Editing a nanobody against quinol monooxygenase YgiN

The target is quinol monooxygenase YgiN from Flavobacterium.

Target sequence: MNKTINLRVKRDVDRDIELKILKLKGSLITKGYTEIIHIADENEDFYLNSFSTSPDHKKEAEDFILDYISNNNLADTITLVSTKN

Starting nanobody, numbered sequentially along the chain: EVQLVESGGRLVRTGGSLRLSCAASGRTSSIEFIGWFRQAPGKEREVVAAILWSDGLSWHADFVKGRFTISRDNAKNTVYLQMNSLKPEDTAVYYCAAASLDRGGSYLKAYWGQGTQVTVSS

Computed backbone of the complex, before any changes:
């Protein structure tokens, strides 16, 4: 049974931050956690990015995301939202 | 939307080198990154390396560390995988894939090439 991972991503960031966001998304796909990331408006300040992954990959993917956020100082830009399918 | 064509796969001996190419066409302006993947018979597809389209920042899987290098030709919409010190375990079909935004910006989605066979003999 696949699991959903949700990210809140701040809109209207500068170019340097935008590239870091793109690299995170690229890494999620290249690491094989997903092949598609849905992007929806949440509100005027944030996007919601979501994808499905296998139960076996969920913790690994979440840990990767959290480490990436920390290592790139993105805590004000990207939030991992813990929700279930 | 995006078409990818791999080329360069062939038979090589253990210890040999090979360069794969992935040529992108179609809506190439919407590409965010391109990656190389491989699939050996009876095994799951695995990531080898990827490169970010805008600035060329790249990353590689640990199992190819030091042996394979992803690169791009800025002028040609083409990504390369340089494969050195090849081992029989590297035998697989190699695929490239592009992650691209749709026209509405609602999805970042992977598009796949058809693959190129690499065979490494003992």
């Amino acid at each position: 049974m696949n699991k959903t991972i949700n990210l809140r991503v701040k809109r209207d960031v500068d170019r340097d931050i935008e590239l870091k966001i793109l690299k995170l998304k690229g890494s999620l796909i290249t690491k094989g956690y997903t092949e598609i990331i849905h992007i929806a408006d949440e509100n005027e300040d944030f996007y919601l990015n979501s994808f499905s992954t296998s139960p076996d990959h969920k913790k690994e993917a979440e840990d990767f995301i959290l480490d990436y956020i920390s290592n790139n100082n993105l805590a004000d830009t990207i939030t991992l939202v813990s929700t279930k399918n | 939307e995006v078409q990818l064509v791999e080329s360069g796969g062939r038979l090589v001996r253990t210890g040999g080198s090979l360069r794969l190419s992935c040529a992108a066409s179609g809506r190439t302006s919407s590409i965010e990154f391109i990656g190389w993947f491989r699939q050996a018979p009876g095994k799951e597809r695995e990531v080898v390396a990827a490169i970010l389209w805008s600035d060329g920042l790249s990353w590689h899987a640990d199992f190819v560390k030091g042996r394979f290098t992803i690169s791009r030709d800025n002028a040609k919409n083409t990504v390369y995988l340089q494969m050195n010190s090849l081992k029989p375990e590297d035998t697989a079909v190699y695929y490239c894939a592009a992650a691209s935004l749709d026209r509405g910006g609602s999805y970042l989605k992977a598009y796949w090439g058809q693959g190129t066979q690499v065979t490494v003999s003992s």

The binding outcomes here are computed from predicted structures, and neither is measured.

1. Would changing binder tryptophan 59 to glutamine help or hurt the predicted interaction? Neither, really. In CDR2, Trp59 rests against target Lys23 and Thr30 and hydrogen-bonds to Thr30. Gln59 keeps the Lys23 contact but bonds to Ser27 on the same target helix, so the new polar contact may offset the loss of the ring. The starting design remains the incumbent, the best so far, on which each trial builds.

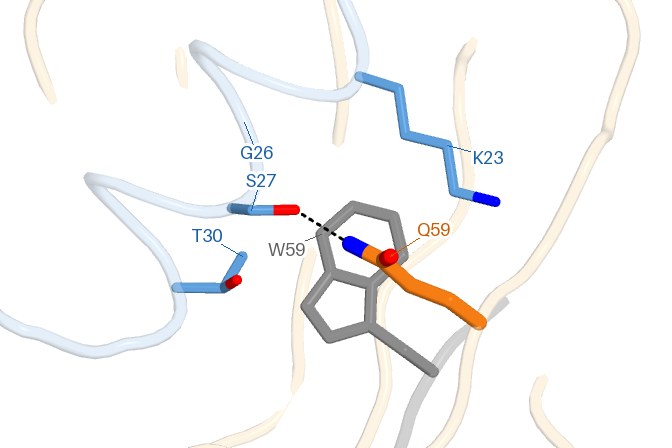
Binder tryptophan 59 to glutamine beside target Lys23, Ser27 and Thr30, with the old side chain gray, the new one orange and target residues blue. Only one of the repeated predictions is pictured each time, with dashes for its possible hydrogen bonds; the text follows the consensus of the predictions, so the two can differ.

2. If binder alanine 99 is changed to lysine, would you predict a stronger or weaker binder? Weaker. Ala99, in CDR3, only grazes target Ile29, and with lysine the model finds no reliable placement for the binder. A long, charged side chain may be hard to accommodate beside nonpolar Ile29 and positively charged Lys25 of the target. Ala99 stays.

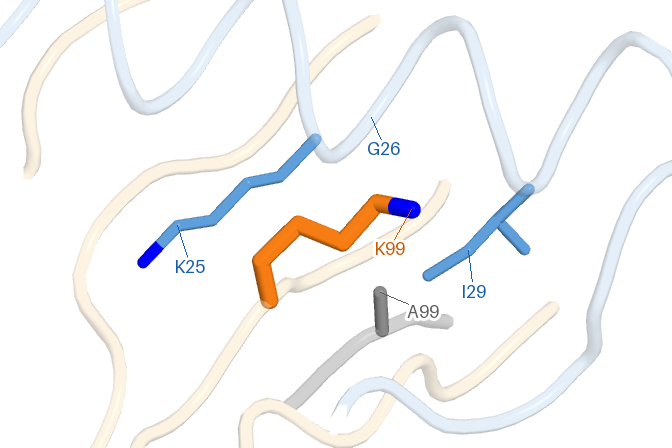
Binder alanine 99 to lysine, with target Lys25, Gly26 and Ile29.

3. Would you expect changing binder glutamate 32 to isoleucine, phenylalanine 33 to histidine and leucine 108 to tryptophan to loosen its hold? Yes, the predicted hold loosens. In CDR1, Glu32 lies against target Leu22, and Phe33 covers target Gly26, Ile29 and Thr30. In CDR3, Leu108 nestles among target Lys25, Ile29 and Ile37. A more polar ring at 33 or crowding at 108 could spoil this fit, but the variant's pose is uncertain and no edit can be singled out. All three are dropped.

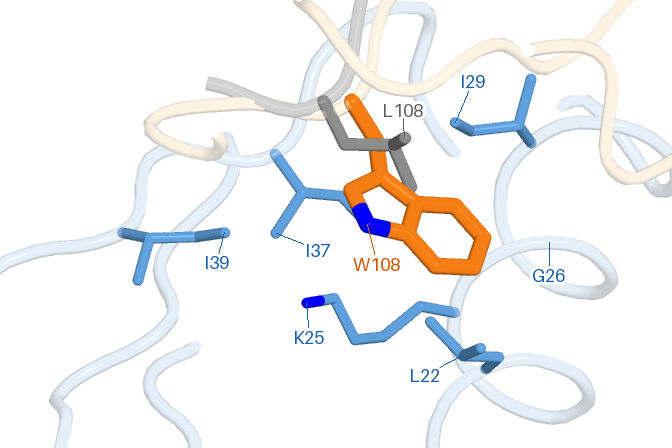
Binder leucine 108 to tryptophan among target Lys25, Ile29, Ile37 and Ile39.

4. Does changing binder leucine 57 to tyrosine, leucine 101 to isoleucine and glycine 105 to alanine impair predicted binding? Yes, it does. Leu57 leans on target Lys23, while Leu101 and Gly105 just brush target Ile39. Adding a branch near the backbone and replacing a flexible glycine might reshape CDR3, though without a dependable pose the cause stays open. The incumbent stands.

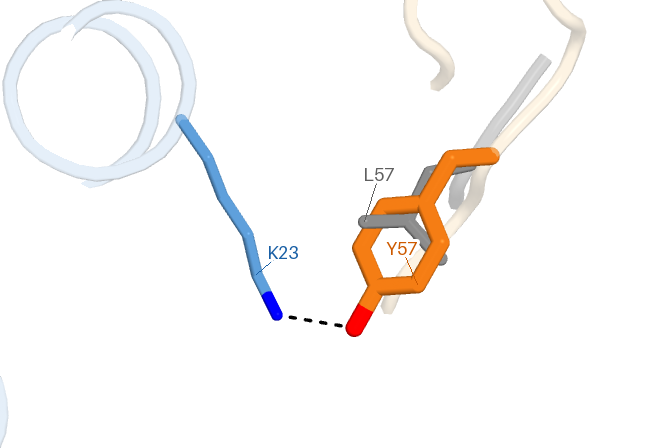
Binder leucine 57 to tyrosine next to target Lys23.

5. Is predicted binding lost on changing binder serine 106 to tryptophan? Yes, it declines. Ser106 forms a backbone hydrogen bond with Ile39 on a target strand. Tryptophan has the same backbone groups, yet the variant cannot be placed with confidence, which suggests that its bulky ring interferes with the close approach of the two chains. The edit is discarded.

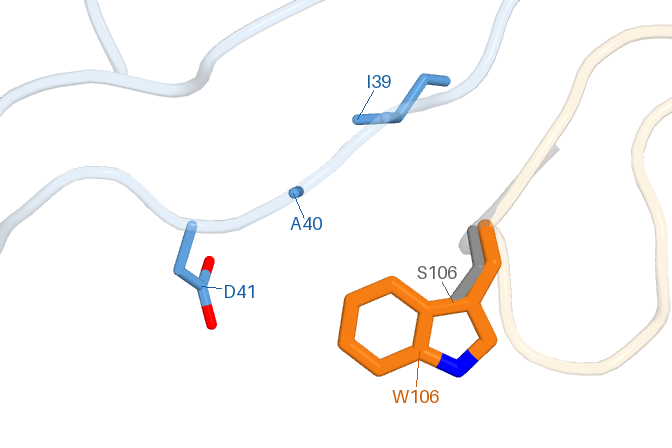
Binder serine 106 to tryptophan near target Ile39, Ala40 and Asp41.

6. Is changing binder alanine 99 to leucine bad news for binding? No, the prediction is neutral. Leu99 settles against target Ile29, which alanine hardly reaches, but the added contact brings no clear benefit. Since leucine is tolerated where lysine is not, charge seems a likelier problem here than size alone. The incumbent keeps Ala99.

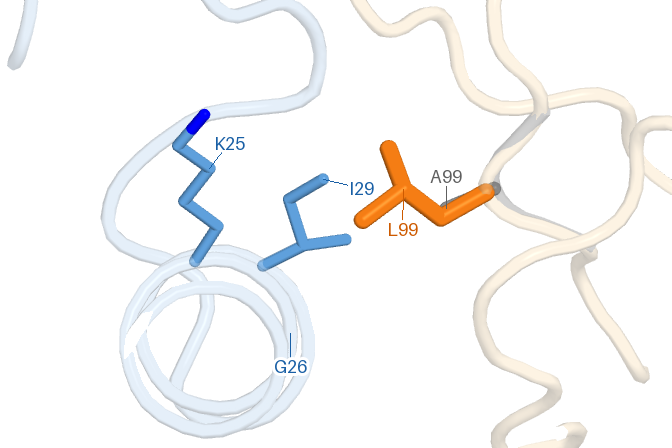
Binder alanine 99 to leucine, with target Lys25, Gly26 and Ile29.

7. Would changing binder tyrosine 107 to glutamate help or hurt the predicted interaction? It helps. Tyr107 lies against target Ile36, and Glu107 keeps that contact while also reaching target His38. Glutamate plausibly suits this pair because its carbon stem can rest on isoleucine while its acidic tip approaches the polar histidine ring. The design with Glu107 becomes the incumbent.

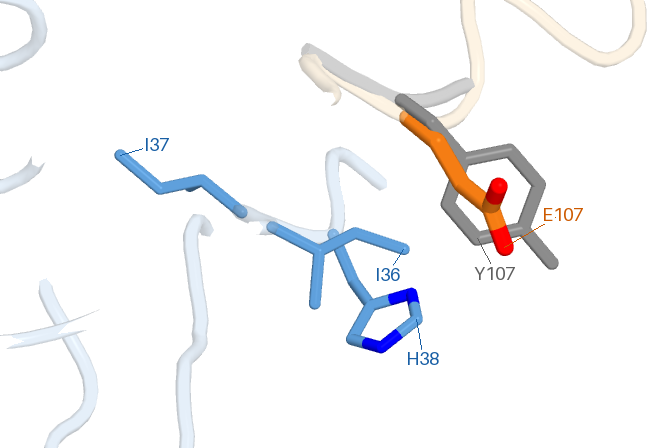
Binder tyrosine 107 to glutamate along target Ile36, Ile37 and His38.

8. If binder glutamate 107 goes to tyrosine, leucine 108 to methionine and lysine 109 to arginine, is the result stronger or weaker? It is predicted to be weaker. In the incumbent, Glu107 and Lys109 both touch target Ile36, and Leu108 between them bonds to the backbone of target Ile37. The variant has no trustworthy pose. Undoing the gain at 107 probably contributes, so the two conservative edits cannot be judged separately. None is kept.

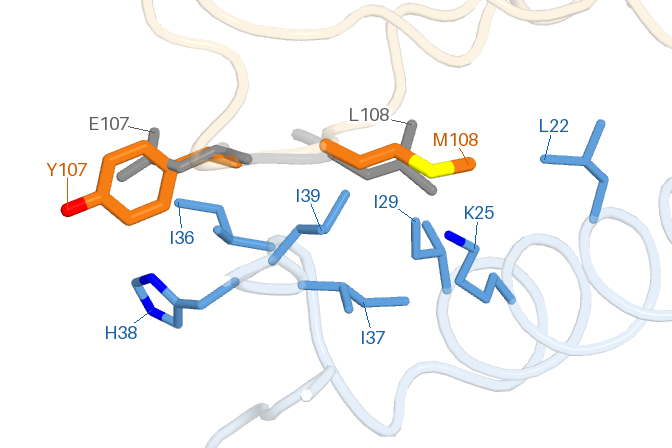
Binder leucine 108 to methionine and glutamate 107 to tyrosine, with target Lys25, Ile29, Ile36 and His38.

9. Would you expect changing binder glutamate 107 to leucine, leucine 108 to valine and alanine 110 to phenylalanine to loosen its hold? Yes, the modelled hold loosens greatly. All three residues run alongside the target's Glu35 to His38 stretch, with Ala110 bonding to the backbone of Glu35. Losing the acid, shortening the side chain that reaches target Ile29 or adding a rigid ring could each be costly, but no reliable pose emerges to tell them apart. The incumbent is unchanged.

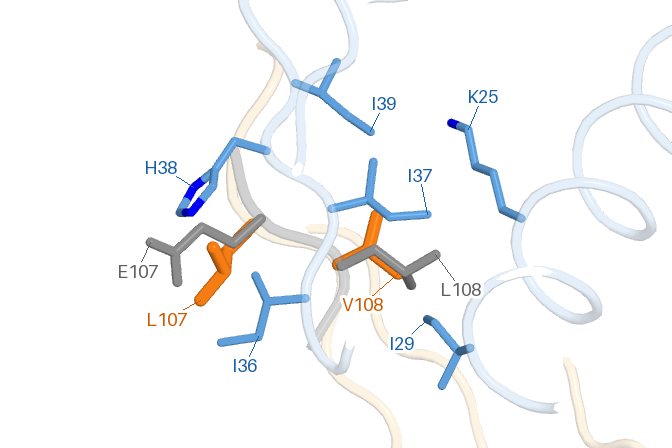
Binder leucine 108 to valine and glutamate 107 to leucine, with target Ile29, Ile36, Ile37 and His38.

10. Does changing binder glutamate 32 to aspartate impair binding? Yes, predicted binding is impaired. Glu32 rests on target Leu22, whereas Asp32, one carbon shorter, scarcely reaches it. The charge is the same, so reach appears to matter. A hydrogen bond also appears between binder Glu107 and target His38, but it does not rescue the design, and Glu32 stays.

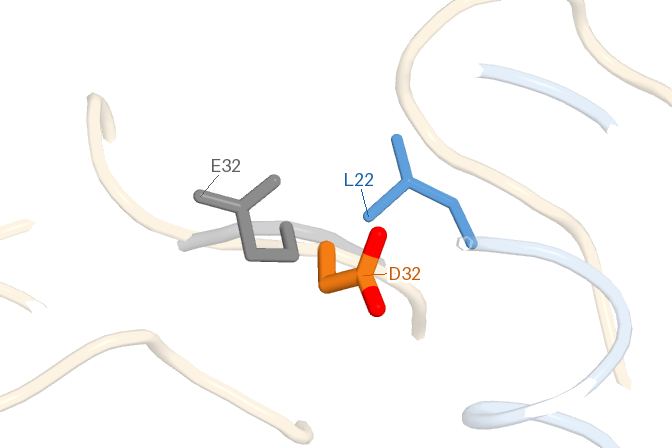
Binder glutamate 32 to aspartate beside target Leu22.

11. Is predicted binding lost on changing binder phenylalanine 33 to tyrosine, glycine 105 to serine and serine 106 to glycine? Yes, it declines sharply. Phe33 sits on target Gly26 and Ile29, where glycine's lack of a side chain lets a ring come close to the helix. An added hydroxyl may fit poorly there, and shifting the CDR3 glycine may disturb the backbone bond to target Ile39. The pose is too uncertain to confirm either idea, and the edits are set aside.

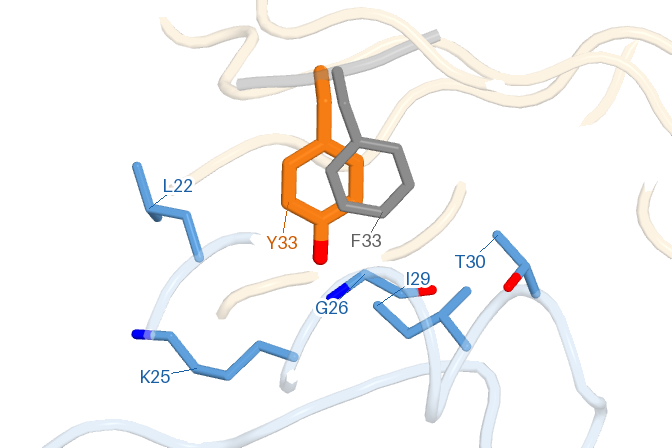
Binder phenylalanine 33 to tyrosine, with target Gly26, Ile29 and Thr30.

12. Is changing binder lysine 109 to valine bad news for binding? Yes, predicted binding suffers. Both side chains contact target Ile36, and the variant even gains a hydrogen bond from binder Trp59 to target Thr30 relative to the incumbent. The contacts do not explain the decline, but a nonpolar neighbor evidently does not guarantee that a nonpolar edit helps. Lys109 is retained.

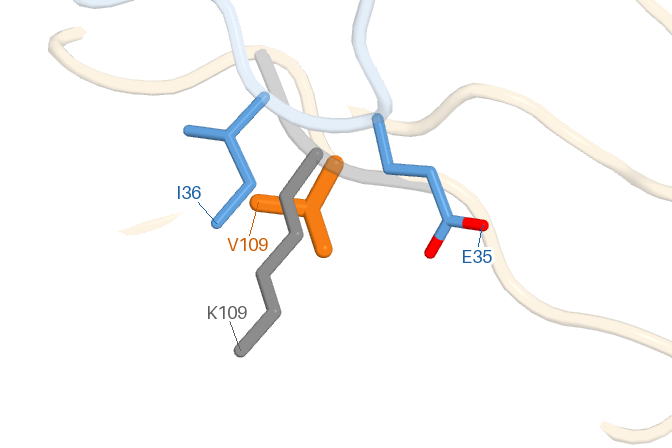
Binder lysine 109 to valine beside target Glu35 and Ile36.

13. Would changing binder alanine 50 to phenylalanine help or hurt the predicted interaction? It hurts. Ala50, in CDR2, lightly touches target Thr30. Phe50 instead meets Leu19 and Lys23, farther along the target helix, and binder Glu32 loses its contact with target Leu22. This suggests that the large ring shifts the whole binder to make room for itself. Ala50 stays.

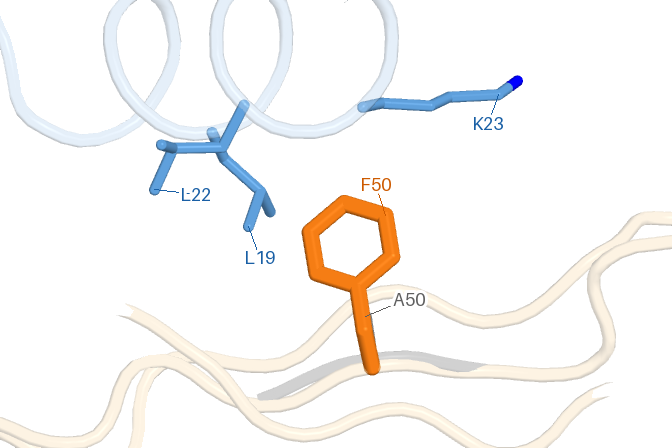
Binder alanine 50 to phenylalanine near target Leu19, Leu22 and Lys23, with the old binder laid onto the new pose.

14. If binder serine 58 goes to alanine, serine 106 to aspartate and alanine 110 to leucine, is the result stronger or weaker? It is predicted to be much stronger. Position 58 has no consistent target contact before or after, and Asp106 preserves the backbone bond to target Ile39. Leu110 keeps alanine's contacts with target Glu35 and also reaches target Ile29, extending the nonpolar packing. Elsewhere, binder Glu32 gains a salt bridge to target Lys25, binder Leu57 meets target Lys23, and binder Trp59 hydrogen-bonds to target Thr30. Leu110 is a tempting explanation, but no trial isolates it. All three edits join Glu107 in the new incumbent.

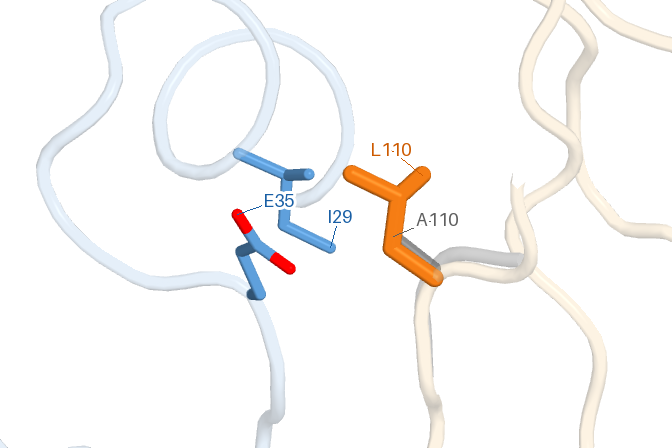
Binder alanine 110 to leucine, with target Ile29 and Glu35.

15. Would you expect changing binder leucine 52 to isoleucine, aspartate 55 to threonine and leucine 110 to isoleucine to loosen its hold? Yes, the computed hold is far looser. Each position keeps its target partners: Leu22 for 52, Leu19 for 55, and Ile29 and Glu35 for 110. The losses lie elsewhere, in the binder's Glu32 salt bridge to target Lys25, its Leu57 contact with target Lys23 and its Trp112 hydrogen bond to target Glu35. All three new side chains branch next to the backbone, which may nudge the binder out of alignment. They are not carried forward.

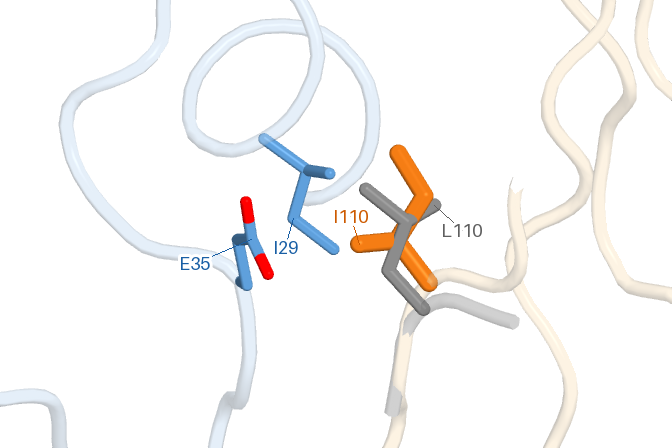
Binder leucine 110 to isoleucine, with target Ile29 and Glu35.

16. Does changing binder glutamate 32 to tryptophan, serine 54 to tyrosine and aspartate 106 to phenylalanine impair predicted binding? Yes, severely. In the incumbent, Glu32 pairs with target Lys25, Ser54 hydrogen-bonds to target Arg15, and Asp106 bonds to the backbone of target Ile39. Tryptophan cannot supply the salt bridge, and three large rings may crowd the interface, although the model offers no convincing pose to check. The incumbent holds.

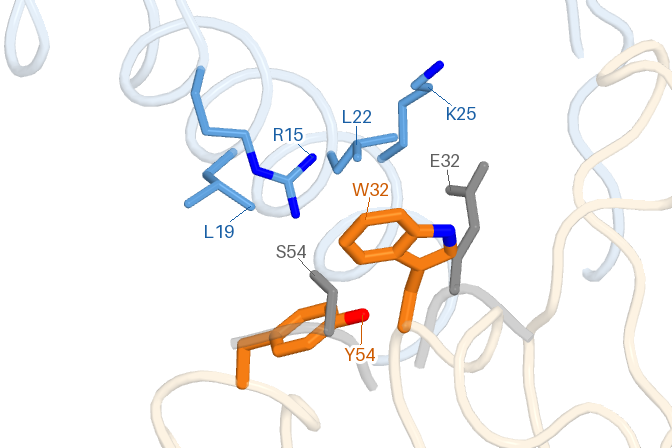
Binder glutamate 32 to tryptophan and serine 54 to tyrosine, with target Arg15, Leu19, Leu22 and Lys25.

The best design comes from trial 14 and differs from the start by serine 58 to alanine, serine 106 to aspartate, tyrosine 107 to glutamate and alanine 110 to leucine. It is predicted to bind far better than the starting nanobody, with moderate confidence in the modelled interface.

Final sequence: EVQLVESGGRLVRTGGSLRLSCAASGRTSSIEFIGWFRQAPGKEREVVAAILWSDGLAWHADFVKGRFTISRDNAKNTVYLQMNSLKPEDTAVYYCAAASLDRGGDELKLYWGQGTQVTVSS

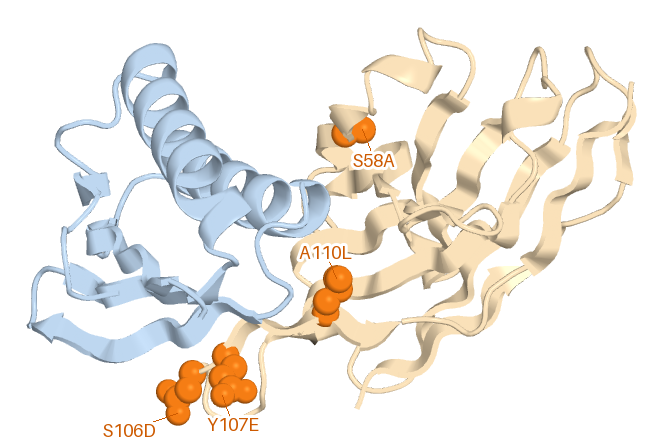
The whole final complex, with the target pale blue, the binder pale orange and side chains that differ from the start as orange spheres.

Against this target, the predictions favor a CDR3 that runs alongside the strand, with binder positions 106, 108 and 110 making backbone hydrogen bonds to target Ile39, Ile37 and Glu35. On that stretch of the binder, they prefer glutamate to tyrosine at 107, facing target His38, and lysine to valine at 109. The best design also sets leucines at 108 and 110 against target Ile29 and has a short, polar residue at 106.

Along the target helix, the favored binder lays Phe33 over target Gly26, Ile29 and Thr30, with framework Phe37 and Val47 also meeting Thr30. Its Glu32 is long enough to reach target Lys25, and its Leu52 and Leu57 rest on target Leu22 and Lys23. Binder position 59 tolerates glutamine in place of tryptophan, both able to hydrogen-bond to the helix, at least in the starting design.

The predictions argue against phenylalanine at binder position 50, tryptophan at 106, lysine at 99 and a shorter acid at 32. They also disfavor the combinations that replace Phe33 or Leu108, or that put branching next to the backbone at 52, 55 and 110, though those trials leave the cost of each edit unresolved.